# Side-chain replacements in a minibinder against RssB

The target is the swarming motility regulation protein RssB from Komagataeibacter.

Target sequence: MTQISALIVEDEATIAELVATMLEANGIHATISPDVADAMQRIGDTRYTLALVDLTLPDGDPDALIATARAQGCHVIVMSGDPDRLAGYAPLPLLEKPFRMKALLEQVRQVAPAA

Starting binder sequence: SALEKDAGVLEKEAIKKSLDLAKRLKKEGKSSKEILDAMMDFTWDYKKYALAKDPKYQALFKKYNLSPDQAKAVVQGITTAAQIAVILWVQANQ

Predicted complex (target, then binder):
């Protein structure tokens, strides 16, 4: 039994908990990081199948986090409320906030083969 | 600030609309998952309408001469607040 694991990098705890709940309801174990520093520590300690990374975080730009996670083989989905900023991260999978539940699950399914 | 006050009025209205939707769906027998799914669709549509056409939002953007980025930030904050309100309400009511 191989469980898909996700890292959610989102500083709004209520939104992060909703995303985690949705992923876990779909068989994906979810861990929440509220900022870049915490996320960097976690990907240093544990390998994740995918990461959902918000572009607006309290401790700055997540670009190094995204690069590091991708180098480890993690599938990164980028989240933002700003579609113009989001477009700059193509061809990574993108999720515009506020997202629809269907859109979140569709993106996860496309990057997580066992999902 | 005056912008924060005016945006706050719109935020309270967005929260009320979102909670009214959640309460109506609860009375209709919808599950927590169904209510949250409907809320996410509602806030998506709300954001698109606010940025593109909603006269109250267009008036706000014009009054304070907001750039497109500033307008997106205001509406994102309002929709996030509405989502949080519904999530917390659902948690408190099952």
């Amino acid at each position: 039994m191989t469980q898909i694991s996700a890292l959610i990098v989102e500083d709004e705890a209520t939104i992060a908990e909703l995303v985690a709940t949705m992923l876990e309801a779909n068989g994906i174990h979810a861990t929440i990081s509220p900022d870049v520093a915490d996320a960097m520590q976690r990907i240093g300690d544990t390998r994740y199948t995918l990461a959902l990374v918000d572009l607006t975080l309290p401790d700055g730009d997540p670009d190094a986090l995204i690069a590091t996670a991708r180098a480890q083989g993690c599938h990164v989905i980028v989240m933002s409320g700003d579609p113009d900023r989001l477009a700059g991260y193509a061809p990574l999978p993108l999720l515009e906030k506020p997202f629809r539940m269907k859109a979140l699950l569709e993106q996860v399914r496309q990057v997580a083969p066992a999902a | 600030s005056a912008l924060e006050k005016d945006a706050g009025v719109l935020e309270k209205e967005a929260i009320k609309k979102s909670l009214d939707l959640a309460k109506r769906l609860k009375k209709e027998g919808k599950s927590s998952k169904e209510i949250l799914d409907a809320m996410m669709d509602f806030t998506w549509d709300y954001k698109k309408y606010a940025l593109a056409k909603d006269p109250k939002y267009q008036a706000l953007f014009k009054k304070y001469n907001l750039s497109p980025d500033q307008a997106k930030a205001v509406v994102q904050g309002i929709t996030t607040a509405a989502q949080i309100a519904v999530i917390l309400w659902v948690q408190a009511n099952q």

The structures and binding effects described here all come from computation, and none is an experimental measurement.

## D69R and K72N

D69R and K72N, both on binder helix 4, are evaluated together, and the predicted effect on binding is strongly favorable. D69 puts a negative charge near the target's D82 and D84, whereas R69 forms a salt bridge with D82. N72 gives up the lysine's salt bridges to both aspartates and hydrogen-bonds to the backbone of target G81. Relief of charge repulsion is a plausible reason, though neither replacement can be credited alone. This design becomes the running best.

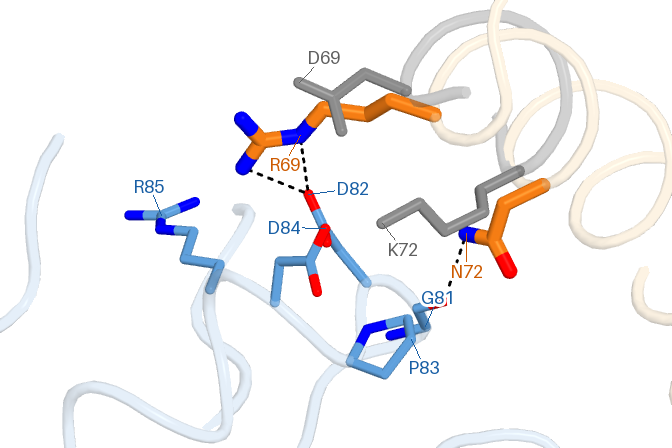
D69R and K72N beside target residues G81 to R85, with old side chains in gray, new ones in orange and the target's residues in blue. In every panel, a dashed line is a polar contact in that particular model; the text counts only contacts that most of the models share.

## R24K and T43L

With R24K on helix 1 and T43L on helix 2, predicted binding is essentially unchanged from the running best. Position 24 has no lasting contact with the target either way, and leucine rests against target P98 as threonine does. Binder Q83 picks up target I15, while binder K47 loses its packing against P98. Neither replacement is kept.

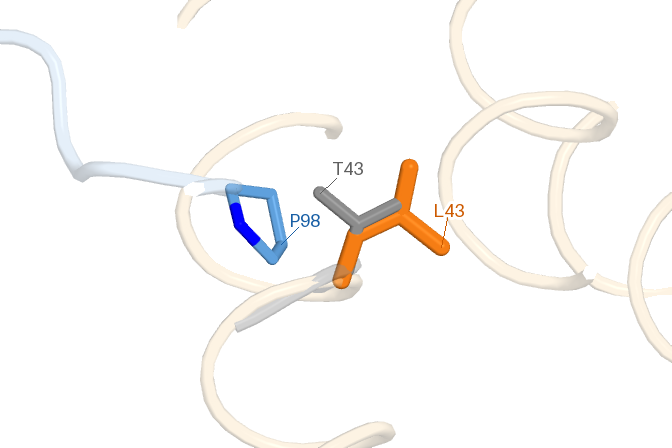
T43L next to the target's P98.

## W44D and Q76E

W44D on helix 2 and Q76E on helix 4 are expected to leave the binder far less able to bind. In the running best, W44 lies against target E96 and R100, and Q76 against target G81 and K97. The variant cannot be placed reliably, so its contacts are unknown. Losing the ring and adding acids near E96 could both contribute. The pair is dropped.

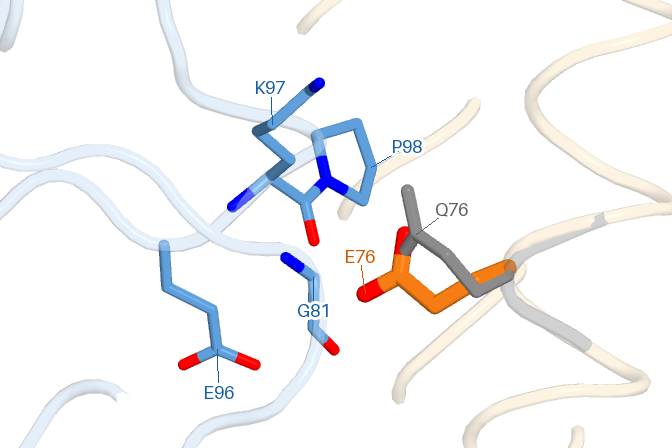
Q76E, superimposed on the earlier design's pose, with target G81, E96, K97 and P98.

## T79F

With T79F on helix 4, the modelled association is much weaker than in the running best. Both side chains only graze target P98. Binder Q76 loses target K97, while binder D41 and N72 gain packing against target R100 and P83, respectively. These small shifts do not explain so large a loss. T79 stays.

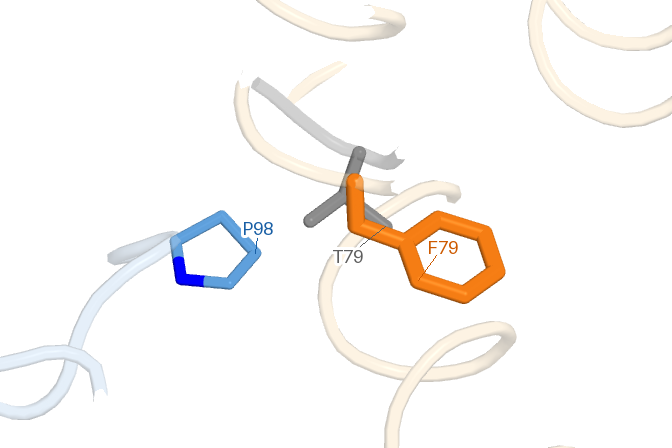
T79F beside the target's P98.

## M39A and Q76W

For M39A on helix 2 with Q76W on helix 4, the computed verdict is strongly unfavorable. Alanine gives up a glancing contact with target L18. Tryptophan keeps the glutamine's contact with target K97 and trades G81 for I15, P98 and F99, while binder T43 comes off P98. The larger ring may disturb the neighboring fit, but its effect cannot be separated from that of M39A. Neither is carried forward.

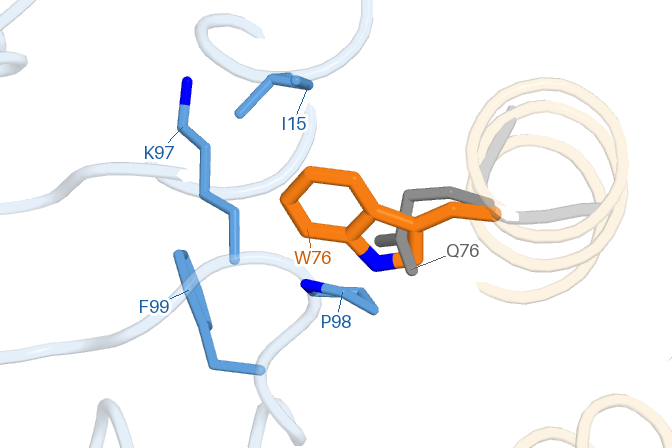
Q76W among target I15, K97, P98 and F99, with the old binder superimposed on the new pose.

## D37E and D41Y

With D37E and D41Y on helix 2, predicted binding deteriorates sharply relative to the running best. Beforehand, D37 touches target M101 and D41 forms a salt bridge with target R100. No trustworthy bound arrangement emerges for the variant. Tyrosine cannot supply that charge pairing, which may be part of the cost. Both aspartates are retained.

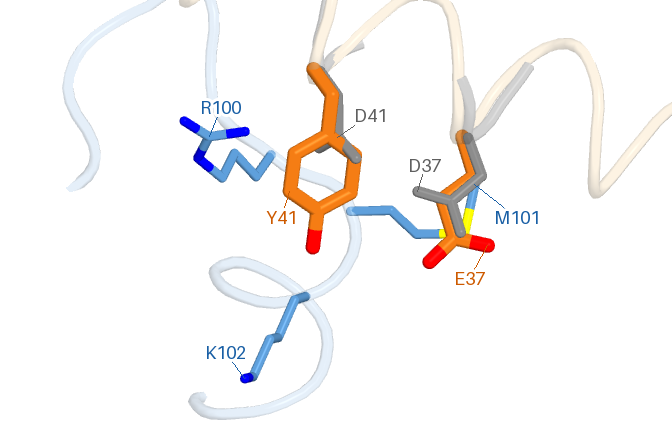
D37E and D41Y, overlaid on the earlier design's pose, near target R100, M101 and K102.

## D45I

D45I on helix 2 is expected to leave the binder about as able to bind as before. The aspartate's salt bridge to target R100 goes, isoleucine finds no stable contact, and binder K48 loses its bridge to target E96. Both pairings seem dispensable, perhaps because binder D41 and K47 serve the same target charges. The running best stands.

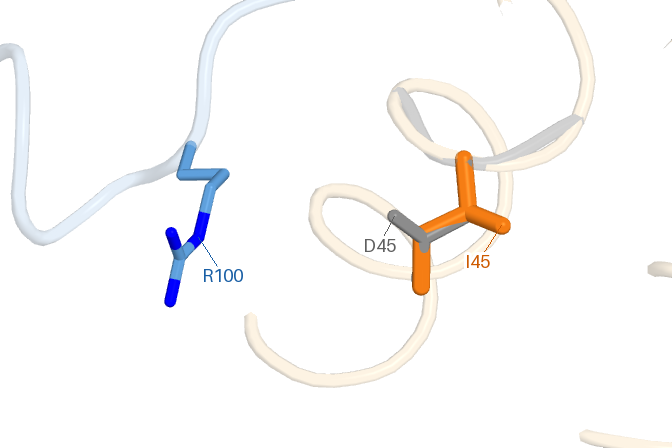
D45I beside the target's R100.

## R69W

With R69W on helix 4, the predicted association is about as strong as in the running best. Tryptophan only brushes target D82, so the arginine's salt bridge disappears at little apparent cost. This suggests that the earlier gain owes more to removing D69, to introducing N72, or to both, than to the bridge itself. R69 stays.

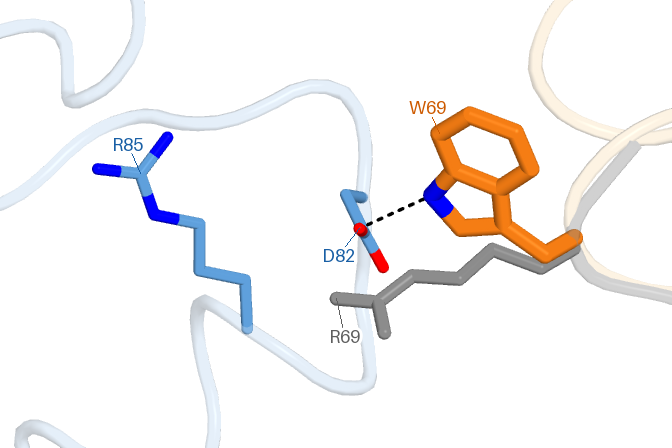
R69W with the target's D82 and R85.

## D41Y and T43Y

D41Y and T43Y on helix 2 are assessed together, and the prediction is strongly unfavorable. They replace an aspartate paired with target R100 and a threonine resting on target P98, and the variant's position on the target is uncertain. Both designs containing D41Y fare badly, which casts suspicion on it, but tyrosine at 43 might also crowd P98. The pair is set aside.

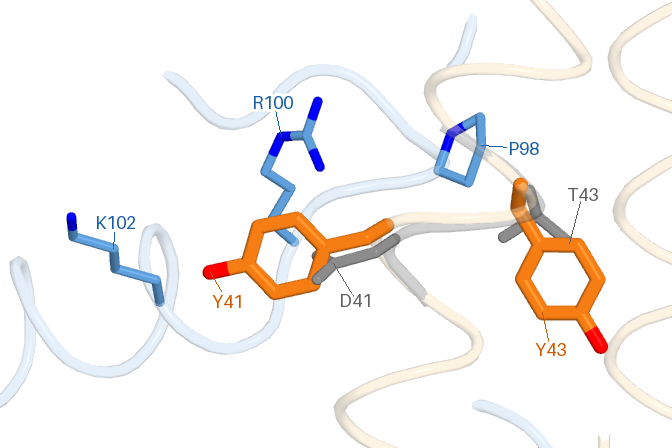
D41Y and T43Y, placed on the earlier design's pose, with target P98, R100 and K102.

## K33Q and L36V

With K33Q and L36V on helix 2, computed binding falls below that of the running best. Position 33 swaps a light touch on target M101 for packing against target M22, and binder D37 loses M101 too. Valine still meets target L18, though its shorter, branched side chain may fit less well than leucine and is less suited to a helix. Either replacement could be responsible, and neither is kept.

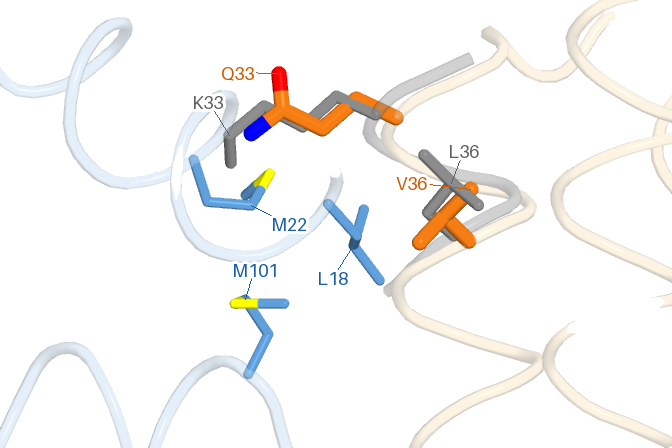
K33Q and L36V near the target's L18, M22 and M101.

## L36D and K47Q

L36D and K47Q on helix 2 are predicted to leave the binder much less able to bind. In the running best, L36 lies on target L18. Binder K47 hydrogen-bonds to the target backbone at G81 and K97, pairs with E96 and leans on P98. The variant has no dependable placement. A charge against L18 and the loss of the lysine's ammonium group could each be costly, and both replacements are dropped.

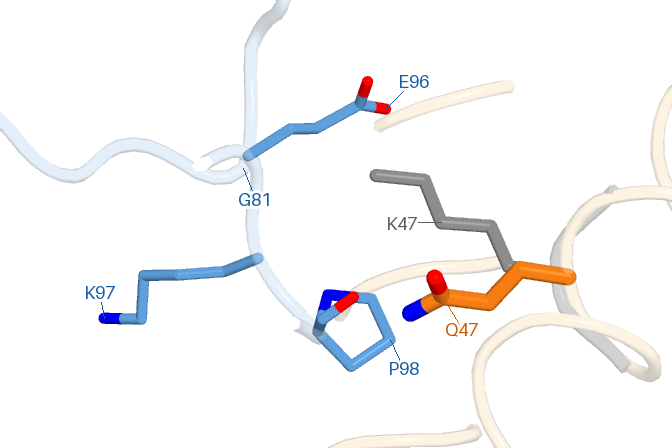
K47Q, overlaid on the earlier design's pose, with target G81, E96, K97 and P98.

## M40F

In the M40F variant, on helix 2, the modelled hold on the target is weaker than in the running best. Phenylalanine keeps the methionine's contacts with target L18, F99 and M101 but loses R100. A flexible chain probably follows this hydrophobic surface better than a rigid ring does. M40 stays.

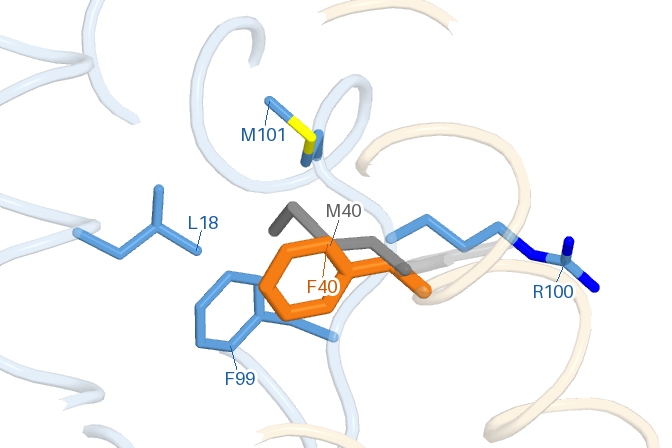
M40F among the target's L18, F99, R100 and M101.

## W44H

W44H on helix 2 is evaluated alone, and the predicted effect is favorable. Tryptophan lies against target E96 and R100; histidine leaves E96, sits against P98 and R100, and hydrogen-bonds to R100. Along the helix, binder K33 and D37 gain target M22, and binder M39 settles onto target L18. Meanwhile D37 leaves target M101, and binder K48 loses its bridge to E96. The smaller, polar ring may let the whole helix seat better. This design becomes the running best.

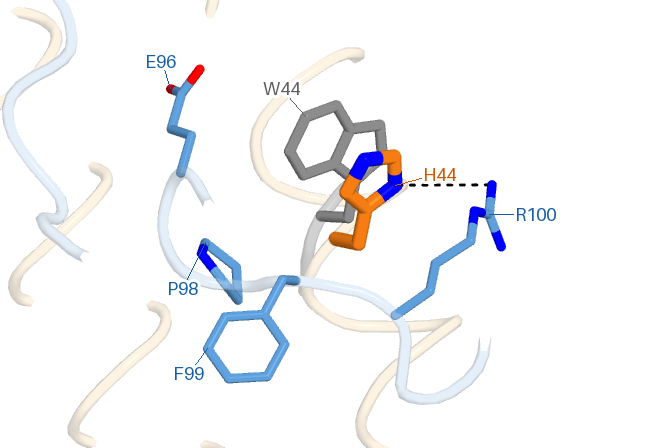
W44H with the target's E96, P98, F99 and R100.

## D37N

With D37N on helix 2, predicted binding stays about level with the running best. Both side chains touch target M22, so the charge seems unimportant here. Binder H44 exchanges its hydrogen bond to target R100 and its packing against target P98 for a hydrogen bond to the P98 backbone. The replacement is not adopted.

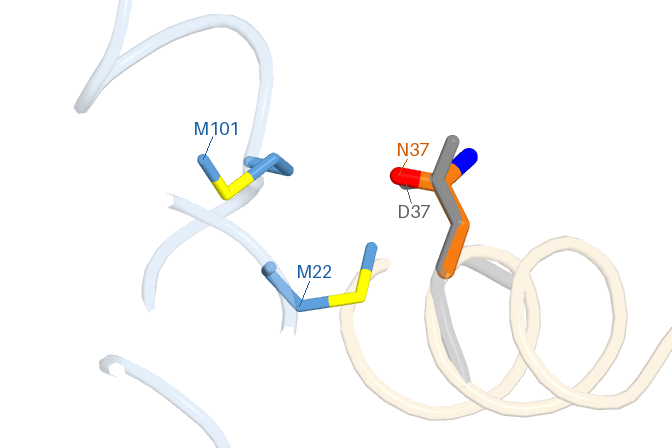
D37N near the target's M22 and M101.

## D41E and N72L

D41E on helix 2 and N72L on helix 4 are expected to leave the binder far less able to bind. The original residues pair with target R100 and hydrogen-bond to the backbone of target G81, respectively; the new complex is too uncertain to read. Leucine's side chain cannot make that hydrogen bond, and glutamate keeps the charge but changes its reach, so either could matter. Neither is kept.

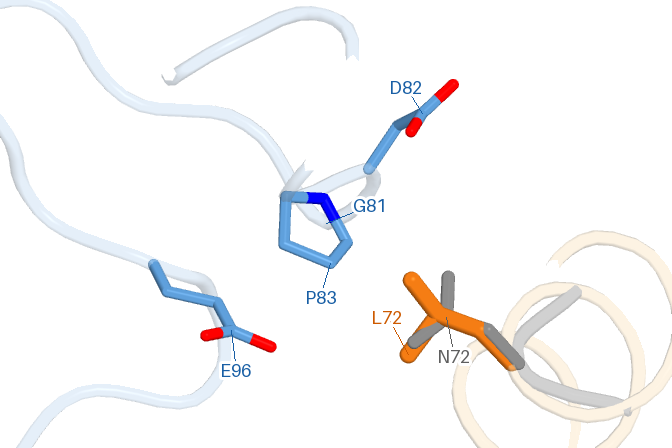
N72L, superimposed on the earlier design's pose, with target G81, D82, P83 and E96.

## K47I and Q76A

With K47I on helix 2 and Q76A on helix 4, the computed association is far weaker than in the running best. K47 and Q76 converge on target G81 and K97, and without them no reliable binding geometry emerges. Isoleucine offers neither the lysine's hydrogen bonds nor its salt bridge to target E96, and alanine lacks the glutamine's reach, so the pair probably strips this patch of its partners. Both are dropped.

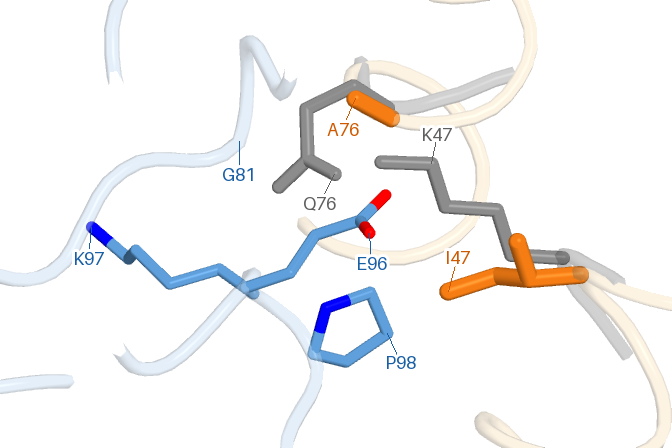
K47I and Q76A, placed on the earlier design's pose, with target G81, E96, K97 and P98.

## Q70E

For Q70E on helix 4, the predicted effect on binding is neutral. Neither side chain makes a persistent contact with the target, which likely explains why the added charge is tolerated. The running best is unchanged.

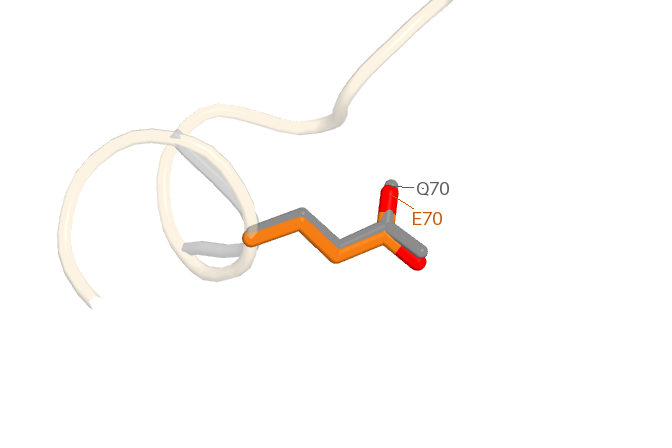
Q70E, with no target residue near enough to be drawn.

## What the target wants from a binder

The best design of the series carries W44H, D69R and K72N, and is predicted to bind far better than the start, through a confidently modelled interface.

Final binder sequence: SALEKDAGVLEKEAIKKSLDLAKRLKKEGKSSKEILDAMMDFTHDYKKYALAKDPKYQALFKKYNLSPRQANAVVQGITTAAQIAVILWVQANQ

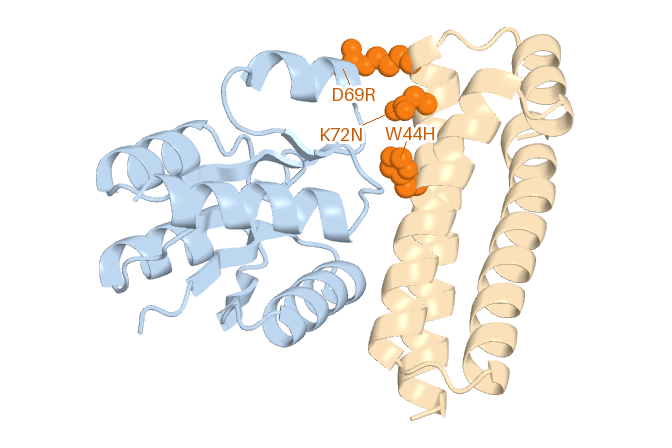
The whole final complex, with the target in pale blue, the binder in pale orange and side chains that differ from the start as orange spheres.

The predictions favor hydrophobic cover for the target's I15, L18, F99 and M101, supplied here by binder L36, M39, M40, I84 and I87, although the two isoleucines are never varied. At binder position 40, methionine is preferred to phenylalanine. At 44, histidine suits the target's P98 and R100 better than tryptophan does.

Around target G81, E96 and K97, the favored binder keeps lysine at 47 and amides at 72 and 76. It also keeps aspartate at 41 opposite target R100 and has no acid at 69 facing target D82 and D84. These preferences rest on paired replacements, so each is less certain individually. The salt bridges from binder positions 45 and 69 appear optional, as does the charge at 37.

The predictions argue against phenylalanine at binder position 79 and, on the weaker evidence of pairs, against acids at 36, 44 and 76 and large aromatic rings at 41, 43 and 76.